# Nanobody binding to a DUF91 domain-containing protein from a Thermoprotei archaeon

Target sequence: MYHGLKGSKVEVDVIIREGEVVAIEAESYAEEEDVDALALKTRYLERILGKRVAKAYIVAVNISKEALKRAKELGIEAISGNTVG

Starting nanobody: QVQLQESGGGLVQPGGSLRLSCAASGSIDGIVVLGWYRQDPGKGRELVALITLNGKANYAGSVKGRFTISRDNAKNTVYLEMSSLKPEDTAVYYCNALQLLEDGSLENFWGQGTQVTVSS

The site lies mostly on the target's β-strands. The nanobody's CDR1 and CDR3 cover target Ile15, Val22, Ile24, Tyr57 and Ile79, while CDR2 makes polar contacts with target Glu11, Asp13, Glu27 and Ser28. All structures and binding effects here are computed, not measured.

Residues are numbered sequentially along each chain, without an antibody scheme. Each mutant is built on and compared with the parent sequence, meaning the best design so far.

## The tip of CDR3

The prediction for S105F is that binding is down. Binder Ser105 only grazes target Lys55 and Tyr57, and with phenylalanine the complex cannot be modelled reliably, so the cause is uncertain.

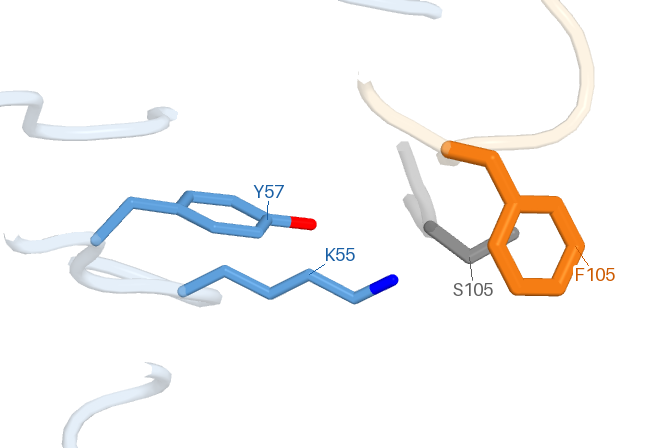
S105F, with the old side chain gray, the new one orange, and target Lys55 and Tyr57 blue. These views use one predicted model apiece and draw its polar contacts as dashes; the text goes by what most predictions agree on, which may be fewer bonds.

As a result of G104L, predicted affinity increases greatly. Glycine offers only a backbone hydrogen bond to target Tyr57. Leucine keeps it and packs against target Glu20, Val22 and Lys55, probably burying nonpolar surface that glycine leaves open. The gain comes despite the loss of two nearby backbone hydrogen bonds and the salt bridge from binder Lys56 to target Glu11. The swap joins the parent sequence.

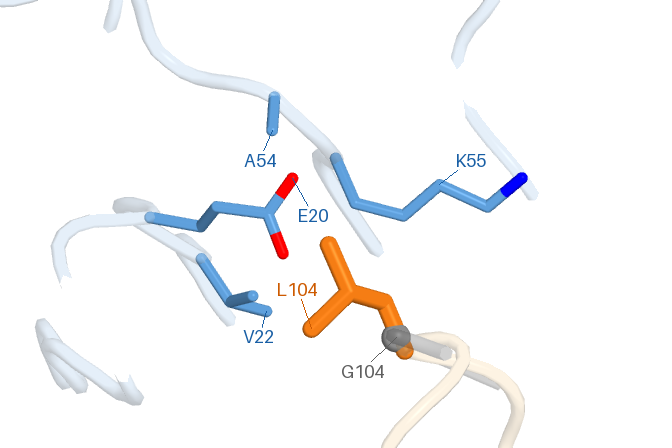
G104L beside target Glu20, Val22, Ala54 and Lys55.

## CDR2 and the flanks of CDR3

With N58Y in place, modelled binding is weaker than for the parent sequence. Both CDR2 residues lie against target Ala26, Glu27 and Ser28, but only asparagine hydrogen-bonds to the Ser28 backbone. Its short amide seems better suited to that polar partner than a large ring.

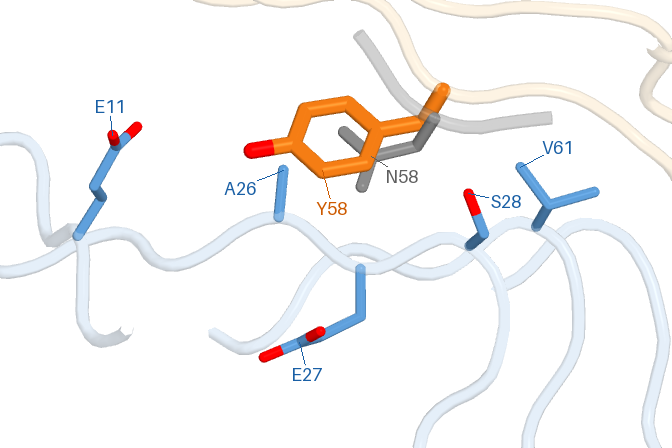
N58Y with target Glu11, Ala26, Glu27, Ser28 and Val61.

The pair N54G and L101Q is predicted to be favorable. In CDR2, Asn54 packs and hydrogen-bonds with target Asp13, which glycine hardly reaches. In CDR3, both leucine and glutamine merely brush target Arg17. These contacts do not explain the gain. Glycine may ease a turn, or glutamine may suit an exposed position, but neither swap is tested alone. Both are carried forward.

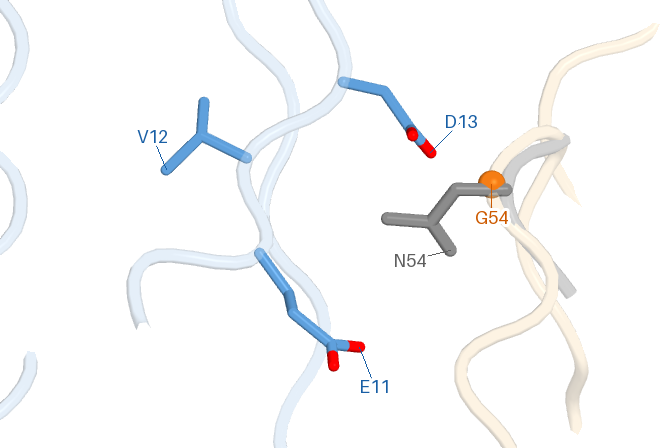
N54G near target Glu11, Val12 and Asp13.

For Y59D, the computed call is that binding is down. Binder Tyr59 makes a backbone hydrogen bond to target Ser28, whereas aspartate only skims target Ser28 and Val61. Two other links disappear: the backbone hydrogen bond from binder Leu47 to target Asn82, and the salt bridge from binder Lys56 to target Glu27. The ring may help hold CDR2 in position.

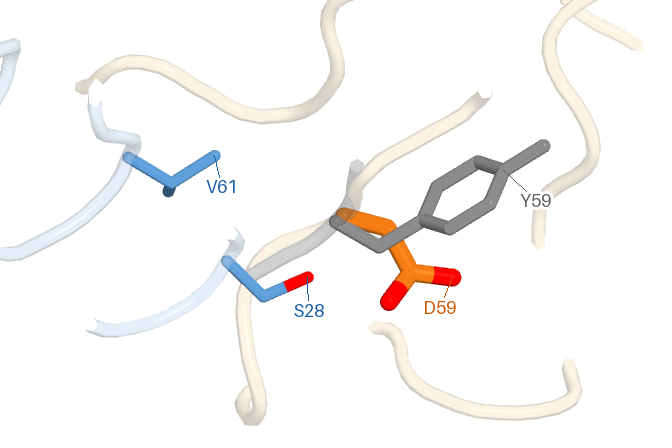
Y59D next to target Ser28 and Val61.

As a result of N108L, expected affinity decreases. Neither residue at this CDR3 position keeps a lasting contact with the target, so the interface offers no explanation.

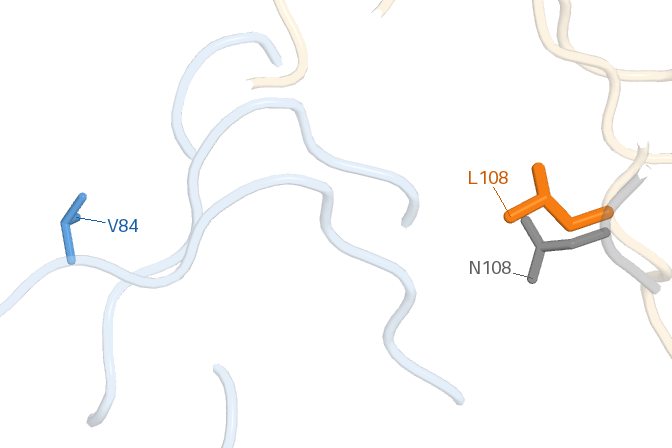
N108L shown with target Val84.

With N58L and L100Q in place, predicted binding is far weaker than for the parent sequence. The first swap removes the amide that bonds to the backbone of target Ser28. The second puts a polar group where CDR3 leucine rests on target Ile15 and Val22. Either could be costly, but the mutant has no dependable bound model and the effects cannot be separated.

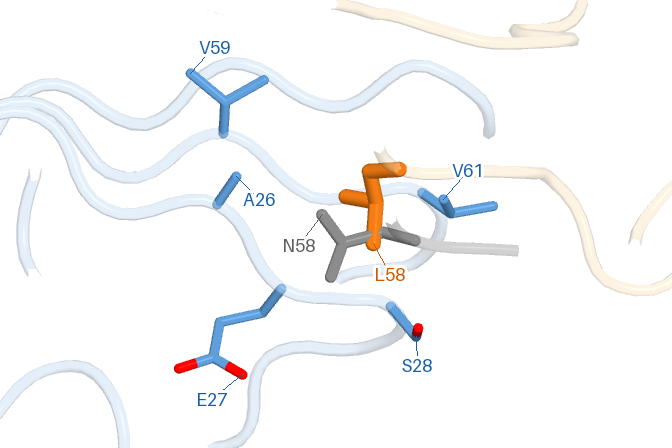
N58L among target Ala26, Glu27, Ser28, Val59 and Val61.

Q101Y is computed to be strongly unfavorable. Tyrosine, like glutamine, makes only glancing contact with target Arg17, so the local picture says little. Farther away, binder Leu47 loses its bond to target Asn82 and binder Lys56 its salt bridge to target Glu27, suggesting a shift in how the nanobody sits.

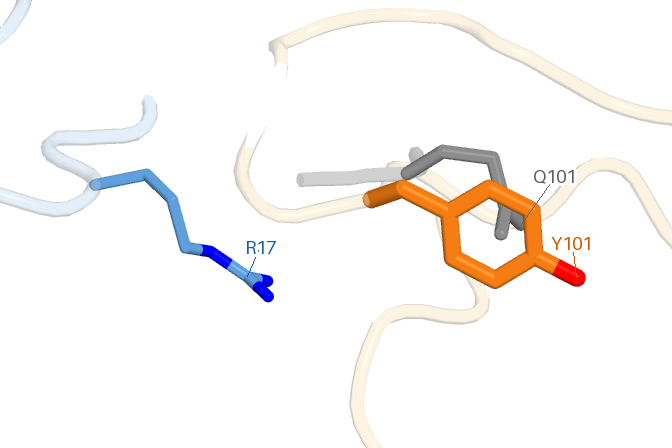
Q101Y beside target Arg17.

## Around target Asp13, Ser28 and Val22

The prediction for L53R is that binding is flat. In CDR2, leucine scarcely meets target Asp13, while arginine leans on target Tyr2. No salt bridge to Asp13 appears despite the added positive charge, and the parent sequence keeps leucine.

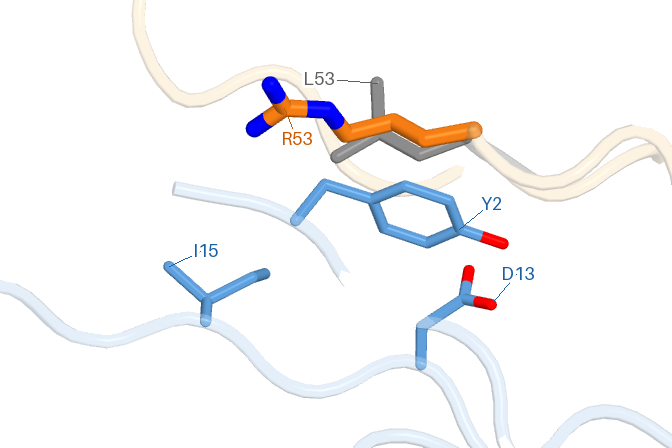
L53R with target Tyr2, Asp13 and Ile15.

After Y59W, modelled affinity holds. Tryptophan preserves the backbone hydrogen bond to target Ser28, which fits the idea that an aromatic ring supports this part of CDR2. The swap is not kept.

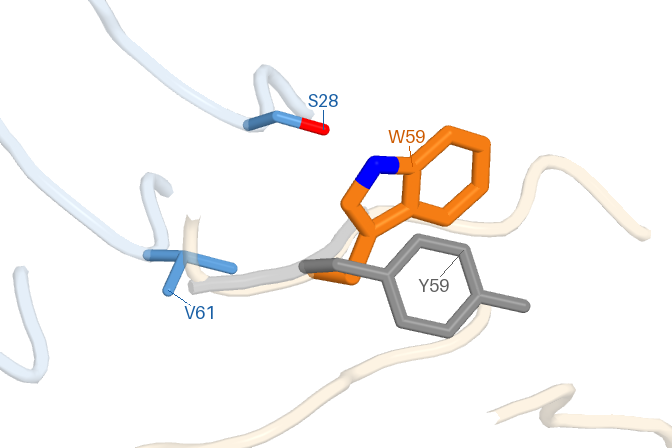
Y59W near target Ser28 and Val61.

With L100F in place, binding is predicted to be much weaker than for the parent sequence. Leucine packs against target Ile15 and Val22, and its backbone hydrogen-bonds to target Arg17. Phenylalanine extends the packing to target Arg17 and Ile24 but loses that bond. Binder Leu104 also leaves target Val22, and binder Lys56 parts from target Glu27. The ring may be too bulky to fit without displacing its neighbours.

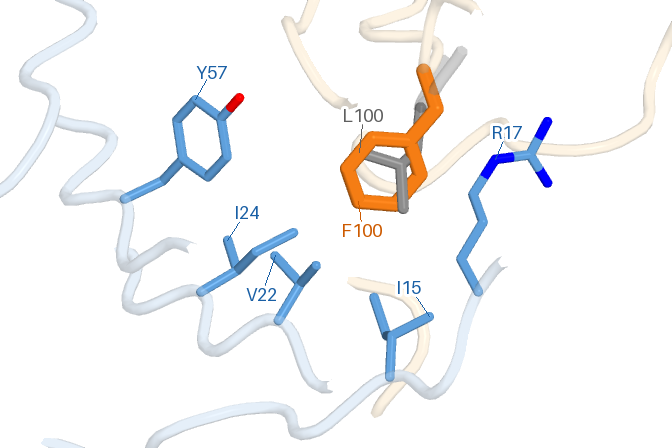
L100F among target Ile15, Arg17, Val22, Ile24 and Tyr57.

Together, T52V and L104V are predicted to be very unfavorable. In CDR2, Thr52 hydrogen-bonds to target Asp13, and valine, similar in shape but lacking the hydroxyl, loses that bond. Binder Val104 keeps leucine's contacts with target Glu20, Val22, Lys55 and Tyr57. The lost bond is the more visible suspect, although the shorter side chain at 104 could also contribute.

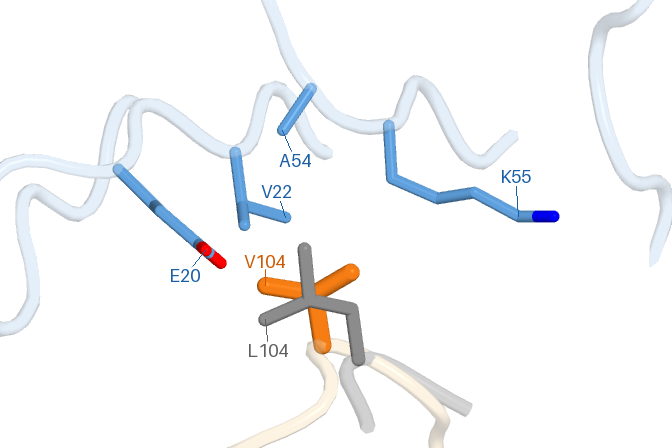
L104V beside target Glu20, Val22, Ala54 and Lys55.

For Y59I, the computed call is that binding is down. Like aspartate, isoleucine loses the backbone bond to target Ser28 and the more distant links to target Asn82 and Glu27. Hydrophobicity alone apparently cannot replace the aromatic ring.

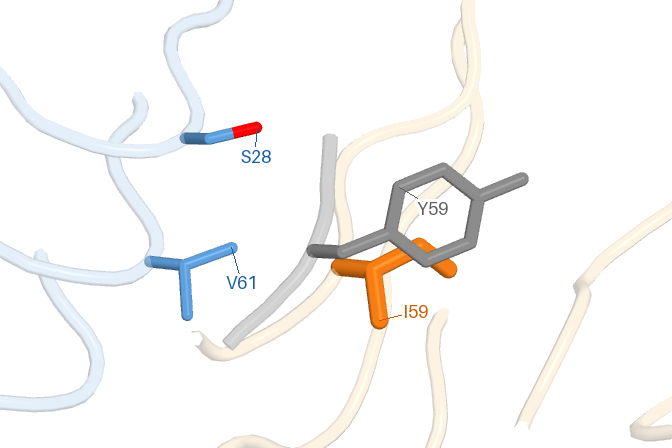
Y59I next to target Ser28 and Val61.

## CDR1 and the edges of the site

As a result of G30F, predicted affinity increases. Gly30 in CDR1 has no stable contact with the target, whereas phenylalanine lies against target Met1, Ile15 and Arg17, plausibly extending the buried hydrophobic patch. Binder Val33 also gains packing with target Val59, binder Gly54 a backbone hydrogen bond to target Lys6, and binder Glu102 a salt bridge to target Arg17. The swap enters the parent sequence.

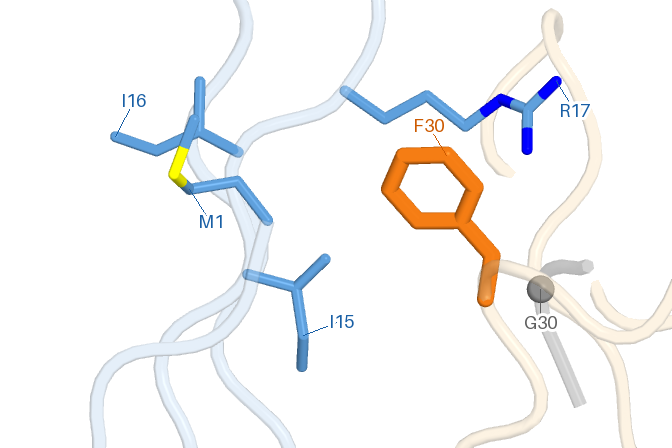
G30F with target Met1, Ile15, Ile16 and Arg17.

With Y59W in place on this new background, modelled binding is about the same as for the parent sequence. The backbone bond to target Ser28 again survives, although binder Gly54 loses its bond to target Lys6. Tyrosine stays.

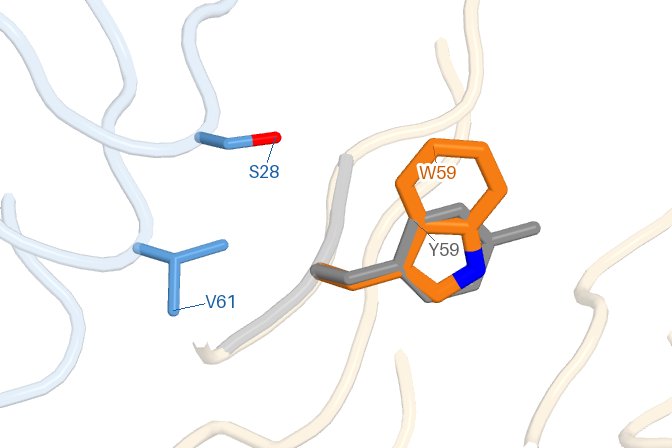
Y59W beside target Ser28 and Val61.

E102Y is expected to have essentially no effect. In CDR3, Glu102 forms a salt bridge with target Arg17 but sits close to the like charge of target Glu18. Tyrosine packs against both, giving up the attraction and the repulsion together, so the changes may cancel. The swap is not carried forward.

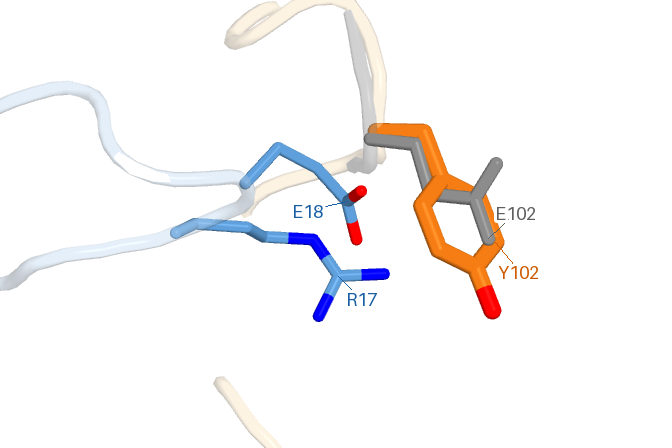
E102Y near target Arg17 and Glu18.

## The whole interface

The best design carries G30F, N54G, L101Q and G104L. It is predicted to bind far better than the starting nanobody, and its interface is modelled with confidence.

Final nanobody: QVQLQESGGGLVQPGGSLRLSCAASGSIDFIVVLGWYRQDPGKGRELVALITLGGKANYAGSVKGRFTISRDNAKNTVYLEMSSLKPEDTAVYYCNALQLQEDLSLENFWGQGTQVTVSS

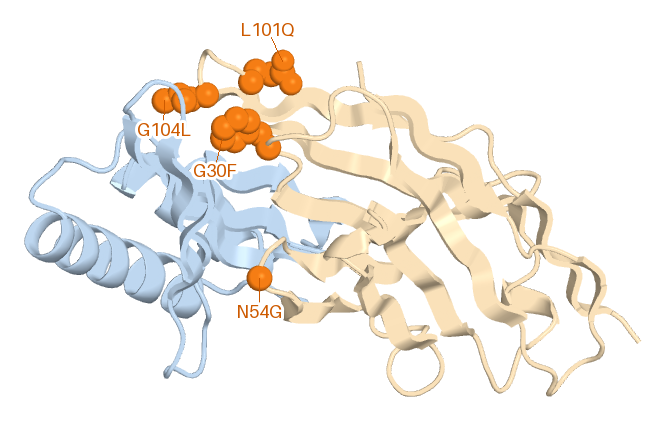
The final complex, with the target pale blue, the binder pale orange and the side chains that differ from the start as orange spheres.

The predictions favor hydrophobic side chains around target Ile15 and Val22: phenylalanine at binder position 30 and leucines at 100 and 104. Binder Val32, Leu47, Leu50 and Leu106 add packing, though none is varied. In CDR2, the favored pattern is polar, with Asn58 bonded to target Ser28, Lys56 paired with target Glu27 and probably Thr52 facing target Asp13. Binder position 59 does best with tyrosine or tryptophan, while 53 tolerates arginine and 102 tolerates tyrosine. Binder Gly54 and Gln101 are supported only as a pair.

The predictions argue against the aromatic swaps tried at binder positions 58, 100, 101 and 105, against aspartate or isoleucine at 59, and against leucine at 108. They favor added bulk where a glycine leaves nearby nonpolar target surface uncovered, provided CDR2 keeps its links to target Glu27 and Ser28.